The target was acyl carrier protein from Desulfovibrio.

Target sequence: MKSLTHAAALEAVKAIVADIFECDPASLHETTRLMTDLPCESVDLLEISIRLGQACHIAVDDETAFLRSVRLWAADGPQALAAACPHLPEARREEIRLQVSASPALSPLSLGDLAHYATYAAAQG

Starting nanobody, numbered sequentially along the chain: QLQLVESGGGLVQAGGSMRLSCAASRNVPLIILGWHRQAPGKQRELVAKIVDDYTRYADSVKGRFTISRDNTKNTVYLQMNSLKVEDTAVYYCAAVTRESYSPYWGQGTQVTVSS

A model of the two together, with the target as the first chain:
Amino acid sequence: MKSLTHAAALEAVKAIVADIFECDPASLHETTRLMTDLPCESVDLLEISIRLGQACHIAVDDETAFLRSVRLWAADGPQALAAACPHLPEARREEIRLQVSASPALSPLSLGDLAHYATYAAAQG
Amino acid sequence: QLQLVESGGGLVQAGGSMRLSCAASRNVPLIILGWHRQAPGKQRELVAKIVDDYTRYADSVKGRFTISRDNTKNTVYLQMNSLKVEDTAVYYCAAVTRESYSPYWGQGTQVTVSS
Repeated sequence: MKSLTHAAALEAVKAIVADIFECDPASLHETTRLMTDLPCESVDLLEISIRLGQACHIAVDDETAFLRSVRLWAADGPQALAAACPHLPEARREEIRLQVSASPALSPLSLGDLAHYATYAAAQG
Repeated sequence: QLQLVESGGGLVQAGGSMRLSCAASRNVPLIILGWHRQAPGKQRELVAKIVDDYTRYADSVKGRFTISRDNTKNTVYLQMNSLKVEDTAVYYCAAVTRESYSPYWGQGTQVTVSS
């Protein structure tokens, strides 16, 4: 219906995350990792999902948006990762594959990834 | 416009208990509910929140405070046990509805814990 730019989506993500974690939105960046740079818990992911869906008028699929199976997708190869993450640019998917390989216990999920998801989901609806 | 009304604050001795209530002025679904507090000279901080079946508490209140909700009354509660002088603050109710992603805030209720 209406277009959603990456910049607008990122601003929405940053506003929501800054409110949840009580920090300055200016301290948040596209590359900020939600799970490792912030004290994120499951309740916070659910809140982000709800508020992002409301702000951007999208249905949020938590599996895709939060990269819940990224280790499996990366292990199955670049084509599997591309199929699971159609919202992410190819360069970002390759970066994720390398990040998962280097630090398998840590989520690579960034605020930019959420913004890409919101832009993609808005275009689908 | 949605209004949140806190009640239950007041004066209590250290070691005591107090229960705060917050009710919405309209019968609308409250999706995310929380309690925040602001002590003199400090920034407002999260005390507790509930989203669906998940809760989160500030480290300073874990084990002493319990957040709960009654969906039939559109009300959220904060049970505060083993109160300490440092719990003295104005307590604010916050809620997110299905139709608004910015929180609504109550006017606040004073909780004073005397030693």

The structures and binding effects described here may be plausible, but all were computed and none was measured.

The first mutant carried P103W in the binder's CDR3. The starting nanobody had no reliable placement on the target, so P103 had no assignable contacts. What the swap did to predicted binding was reduce it. The mutant could not be placed either, and the starting sequence remained the working design.

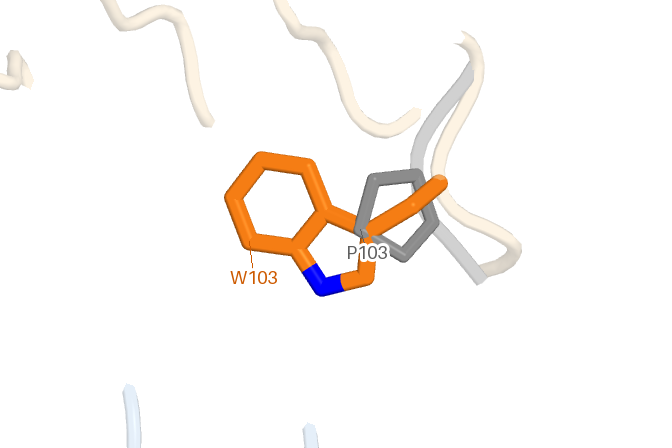
P103W, with the old binder laid onto the new pose, the old side chain gray and the new one orange; target residues, blue in close-ups, are too distant to appear. In every panel, a dashed line is a polar contact in that particular model; the description keeps to bonds found in a majority of the models.

P103F put phenylalanine in place of the same proline, whose partners were unknown. Next to the working design, this mutant was predicted to bind worse. It offered no dependable interface to explain why, and was dropped.

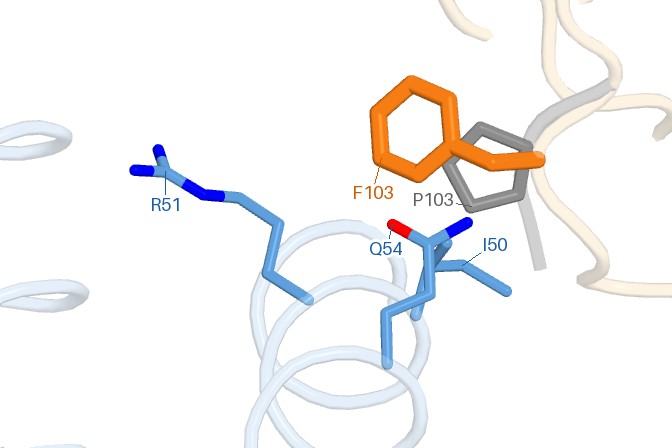
P103F with target I50, R51 and Q54, the old binder laid onto the new pose.

R56N replaced a CDR2 arginine, also without assigned contacts, with a shorter, neutral amide. Under this swap, predicted affinity moved downward. The binding geometry stayed unresolved, so a role for the arginine's charge or reach was only a guess.

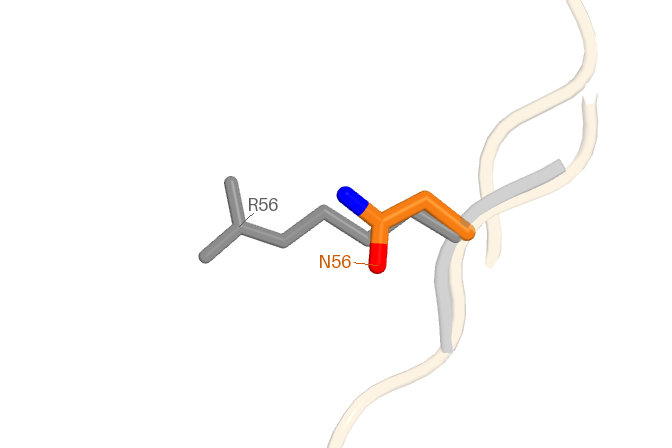
R56N, the old binder laid onto the new pose, with no target residue near enough to draw.

The next mutant combined R56T with S100D in CDR3, two positions with no known partners. Were the binder to take on both, the expected result would be a loss of binding. Both swaps made it more negative, but there was no trustworthy complex to interpret and neither could be blamed alone.

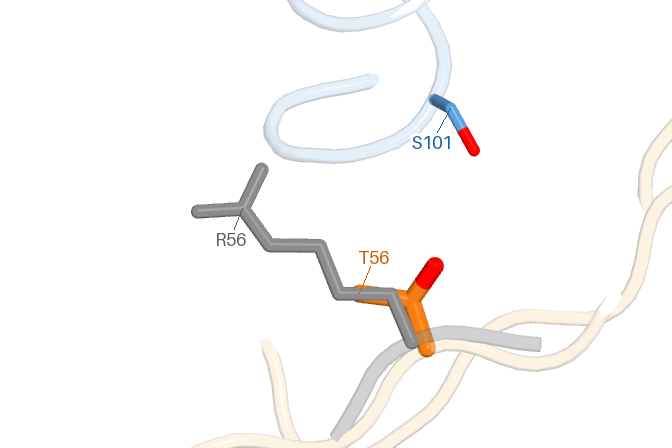
R56T with target S101, the old binder laid onto the new pose.

Y101G removed a CDR3 aromatic side chain whose contacts were undefined. When introduced into the binder, it had essentially no effect on modelled binding. Placement remained uncertain, and the tyrosine seemed to contribute little in this background. The swap was not kept.

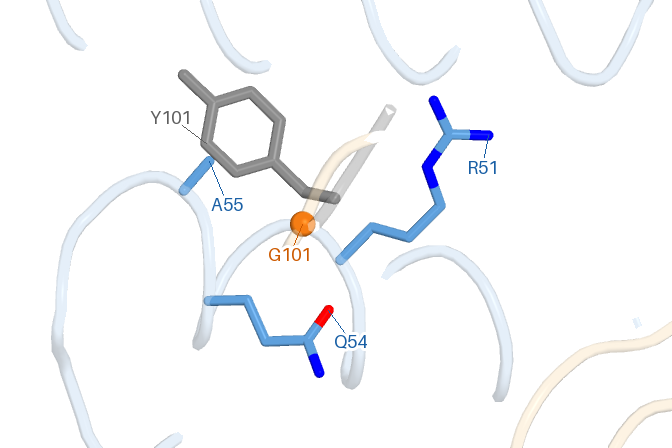
Y101G with target R51, Q54 and A55.

K49G stripped the side chain from a CDR2 lysine, again with no established partners. For this mutant, computed binding was lower. No reliable contacts were available to explain the drop, and the working design was still the starting sequence.

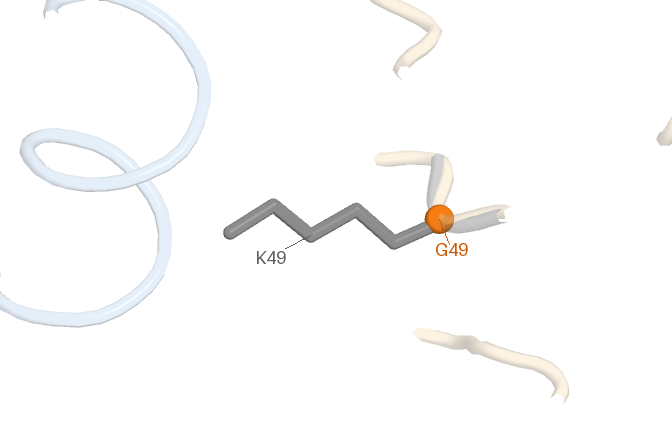
K49G, the old binder laid onto the new pose, with no target residue in drawing range.

Y54L exchanged a CDR2 tyrosine of unknown contacts for leucine. Its effect on predicted binding, relative to the working design, was to improve it. The nanobody now took up a credible position, with its L54 resting against target S42 and V43 on a helix. A smaller, aliphatic side chain probably fitted beside the valine more easily than a broad ring with a hydroxyl. This mutant became the working design.

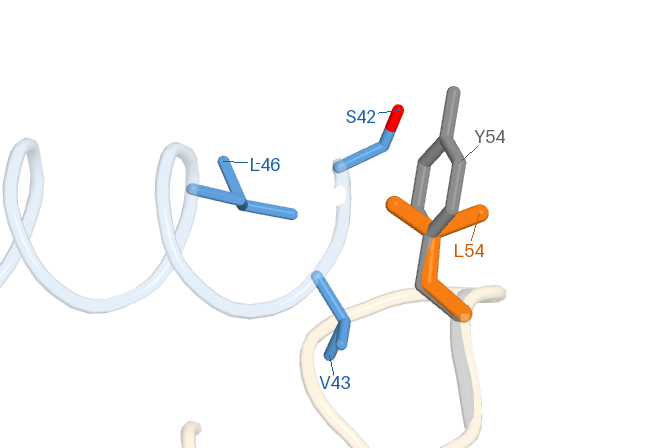
Y54L with target S42, V43 and L46.

I31T in CDR1 came together with S100E in CDR3. Binder I31 had lain against target I50, while binder S100 only grazed target Q54. Next to the working design, the mutant was predicted to bind about equally well. T31 just brushed target I50 and Q54, and E100 stayed at the fringe of that glutamine. Binder Y101 gained contact with target R51 but lost a hydrogen bond to target H57. These changes may have offset each other, or simply mattered little. Neither swap was kept.

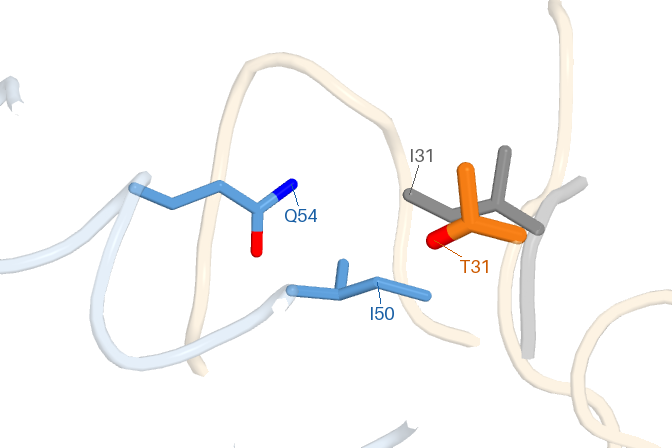
I31T with target I50 and Q54.

L54F was paired with P103Q. The leucine had touched target S42 and V43, and the proline had rested on target R51. Under these swaps, modelled affinity moved sharply downward, and the binder no longer had a well-defined position. A ring at binder position 54 may have brought back the poor fit inferred for tyrosine, although the glutamine could also have been responsible. Both were discarded.

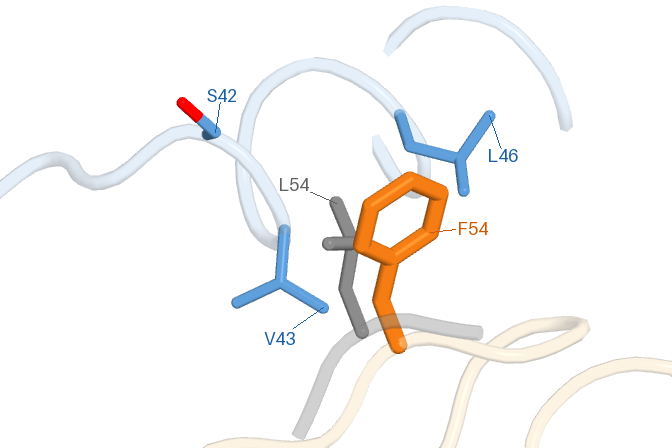
L54F with target S42, V43 and L46.

P103W was then tried in the Y54L background, where the proline lay against target R51. Were the working design to take it on, the predicted result would be weaker binding. The mutant could not be placed reliably. Tryptophan had now fared poorly in two backgrounds, perhaps because its double ring was too bulky here, and the proline stayed.

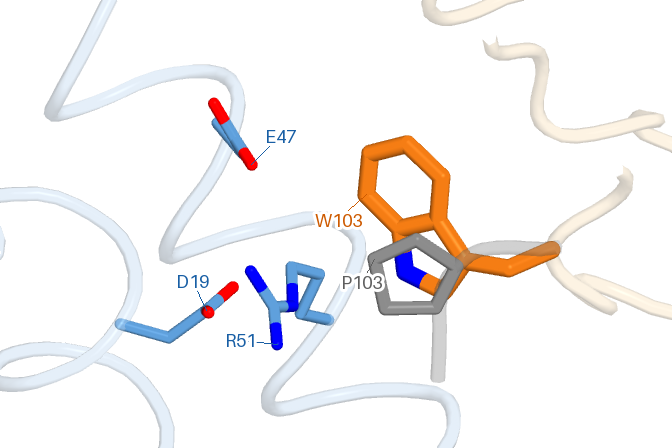
P103W with target D19, E47 and R51.

S100D was made alone, at the serine that had skimmed target Q54. When introduced into the working design, it impaired computed binding and left the complex uncertain. So marginal a contact did not explain the loss. Since glutamate had been tolerated alongside I31T, aspartate's charge, held closer to the backbone, may have disturbed the loop. Serine was retained.

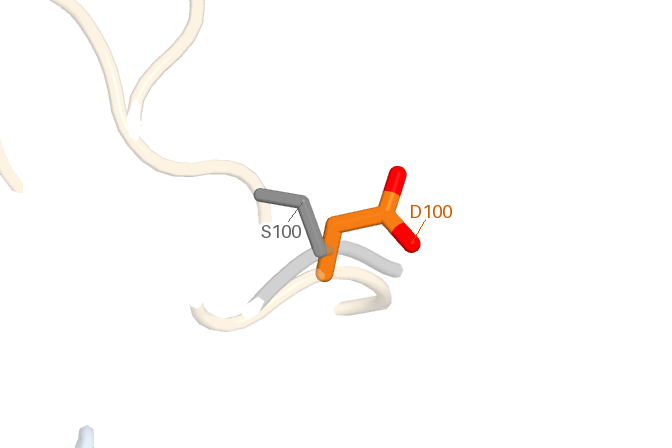
S100D, with no target residue close enough to show.

V96F enlarged a CDR3 valine that had only just reached target Q54. For this mutant, predicted binding was higher. The new ring lay against target R51. An aromatic face can pair with arginine's flat guanidinium group or its aliphatic stem, and phenylalanine probably covered surface that valine was too short to use. V96F joined Y54L in the working design.

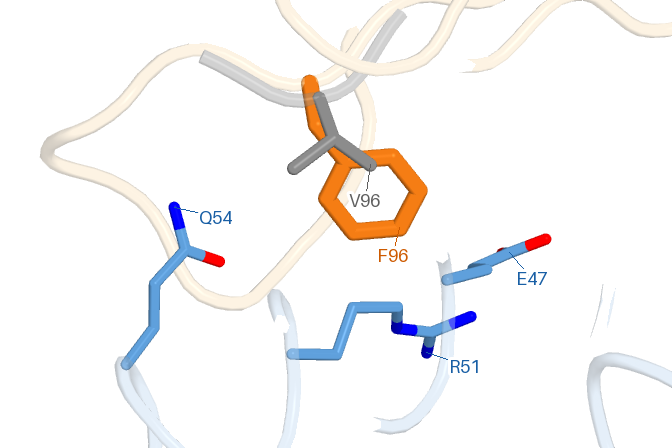
V96F with target E47, R51 and Q54.

K49N changed the lysine that had leaned on target V43 and formed salt bridges with target D44 and E47. What it did to modelled binding was reduce it greatly, and no credible binding mode remained. Asparagine is short and neutral, so it presumably could not serve this pair of acids, an interpretation consistent with K49G. The lysine stayed.

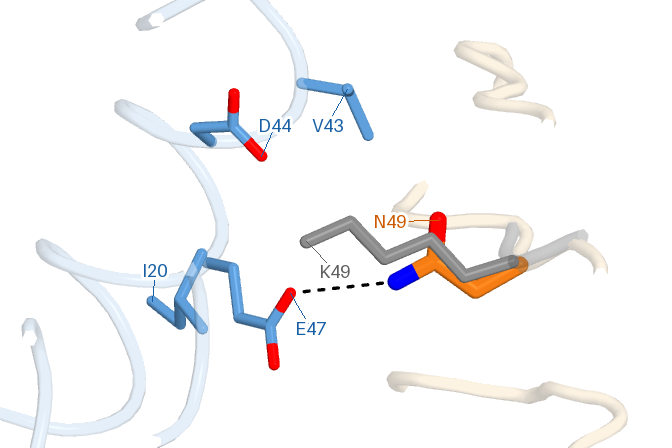
K49N with target I20, V43, D44 and E47.

Y101G and P103F were next made together. Binder Y101 had rested against target Q54 and A55 and hydrogen-bonded to target H57, while P103 no longer had a steady partner. Next to the working design, this mutant was predicted to bind better, and both swaps were carried forward.

Binder F103 now sat against target R51, and binder F96 extended its contacts to target I50 and Q54. In exchange, G101 only grazed target Q54, and binder T97 and R98 lost their backbone hydrogen bonds to it. Glycine may have let CDR3 rearrange so that both rings met the helix, with the added packing outweighing the lost bonds. Neither swap could be credited alone. In the starting sequence, Y101G had been neutral and P103F unfavorable, so the predicted benefit apparently depended on their pairing, on Y54L and V96F, or on both.

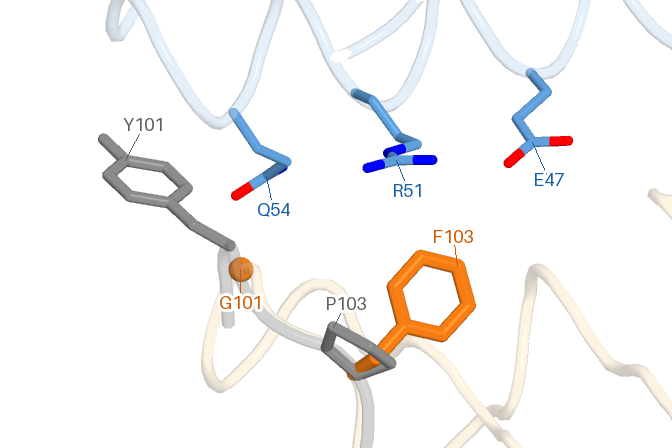
Y101G and P103F with target E47, R51 and Q54, the old binder laid onto the new pose.

I32H in CDR1 was combined with R56F in CDR2. The isoleucine had nestled against target E47, I50 and R51. The arginine had touched target F21, V43 and D44, forming a salt bridge with the aspartate. Under these swaps, expected affinity fell steeply, and the binder's position became uncertain. Histidine put a polar ring into an aliphatic packing site, and phenylalanine could not make the salt bridge. Either might have caused the loss, though R56N had already hinted that the arginine mattered. Neither was kept.

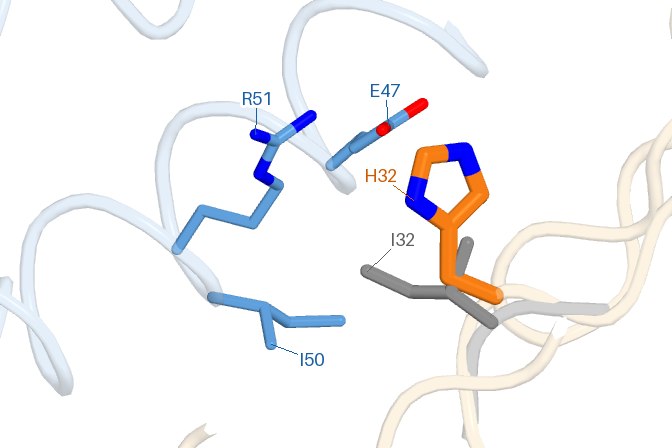
I32H with target E47, I50 and R51, the mutant laid onto the earlier design's pose.

K49Y put an aromatic ring in place of the lysine that touched target V43 and bridged target D44 and E47. Were the binder to take on this swap, the computed result would be a large loss of binding. No dependable complex emerged, and the swap was dropped. Glycine, asparagine and tyrosine differ widely in size and all fared worse than lysine, which suggested that the missing positive charge was the common cause.

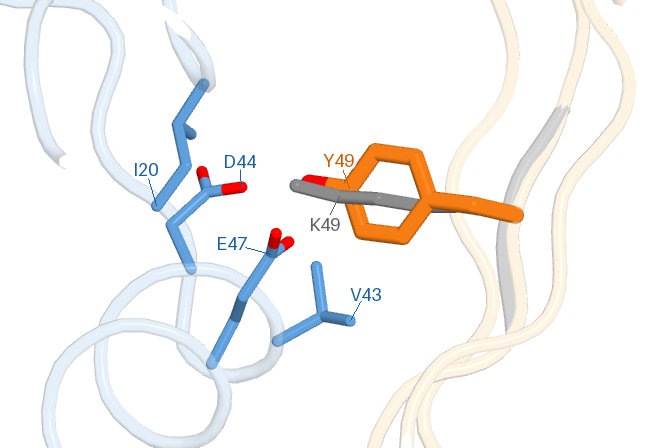
K49Y with target I20, V43, D44 and E47, the mutant laid onto the earlier design's pose.

The best design overall carried Y54L, V96F, Y101G and P103F. It was predicted to bind far better than the starting nanobody, with moderate confidence in the modelled interface.

Final sequence: QLQLVESGGGLVQAGGSMRLSCAASRNVPLIILGWHRQAPGKQRELVAKIVDDLTRYADSVKGRFTISRDNTKNTVYLQMNSLKVEDTAVYYCAAFTRESGSFYWGQGTQVTVSS

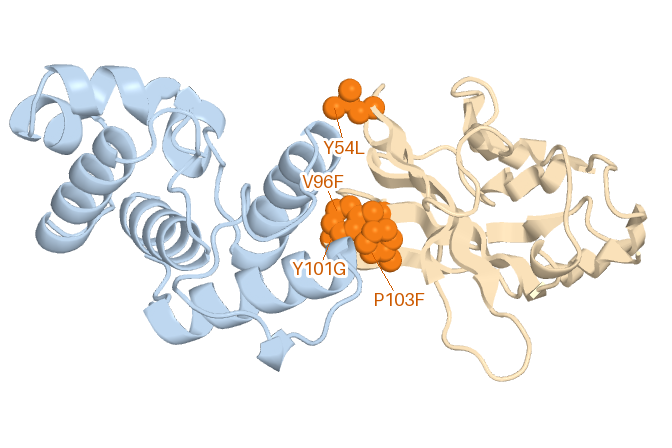
The whole final complex, with the target pale blue, the binder pale orange and the side chains that differ from the start as orange spheres.

The predictions favored a binder that met this mostly helical site with both positive charge and nonpolar packing. In CDR2, that meant long, basic side chains, K49 facing target D44 and E47 and R56 facing target D44. Beside them sat compact aliphatic ones, L54 against target S42 and V43, and the unvaried V51 against target V43, L46 and E47. In the framework, the binder's own L46 added a backbone hydrogen bond to target E22.

Farther along the helix, the favored design covered target I50 with binder I31 and I32, of which I31 tolerated threonine in a double mutant. Binder F96 spanned target I50, R51 and Q54, and binder R98 also lay against that glutamine. A second phenylalanine on target R51, from binder position 103, was favored only in the company of G101, L54 and F96. On the binder, the predictions argued against neutral replacements for K49 or R56, aspartate at 100 and tryptophan at 103. They also preferred leucine to tyrosine at 54 and, on the weaker evidence of paired swaps, disfavored phenylalanine at 54, histidine at 32 and glutamine at 103.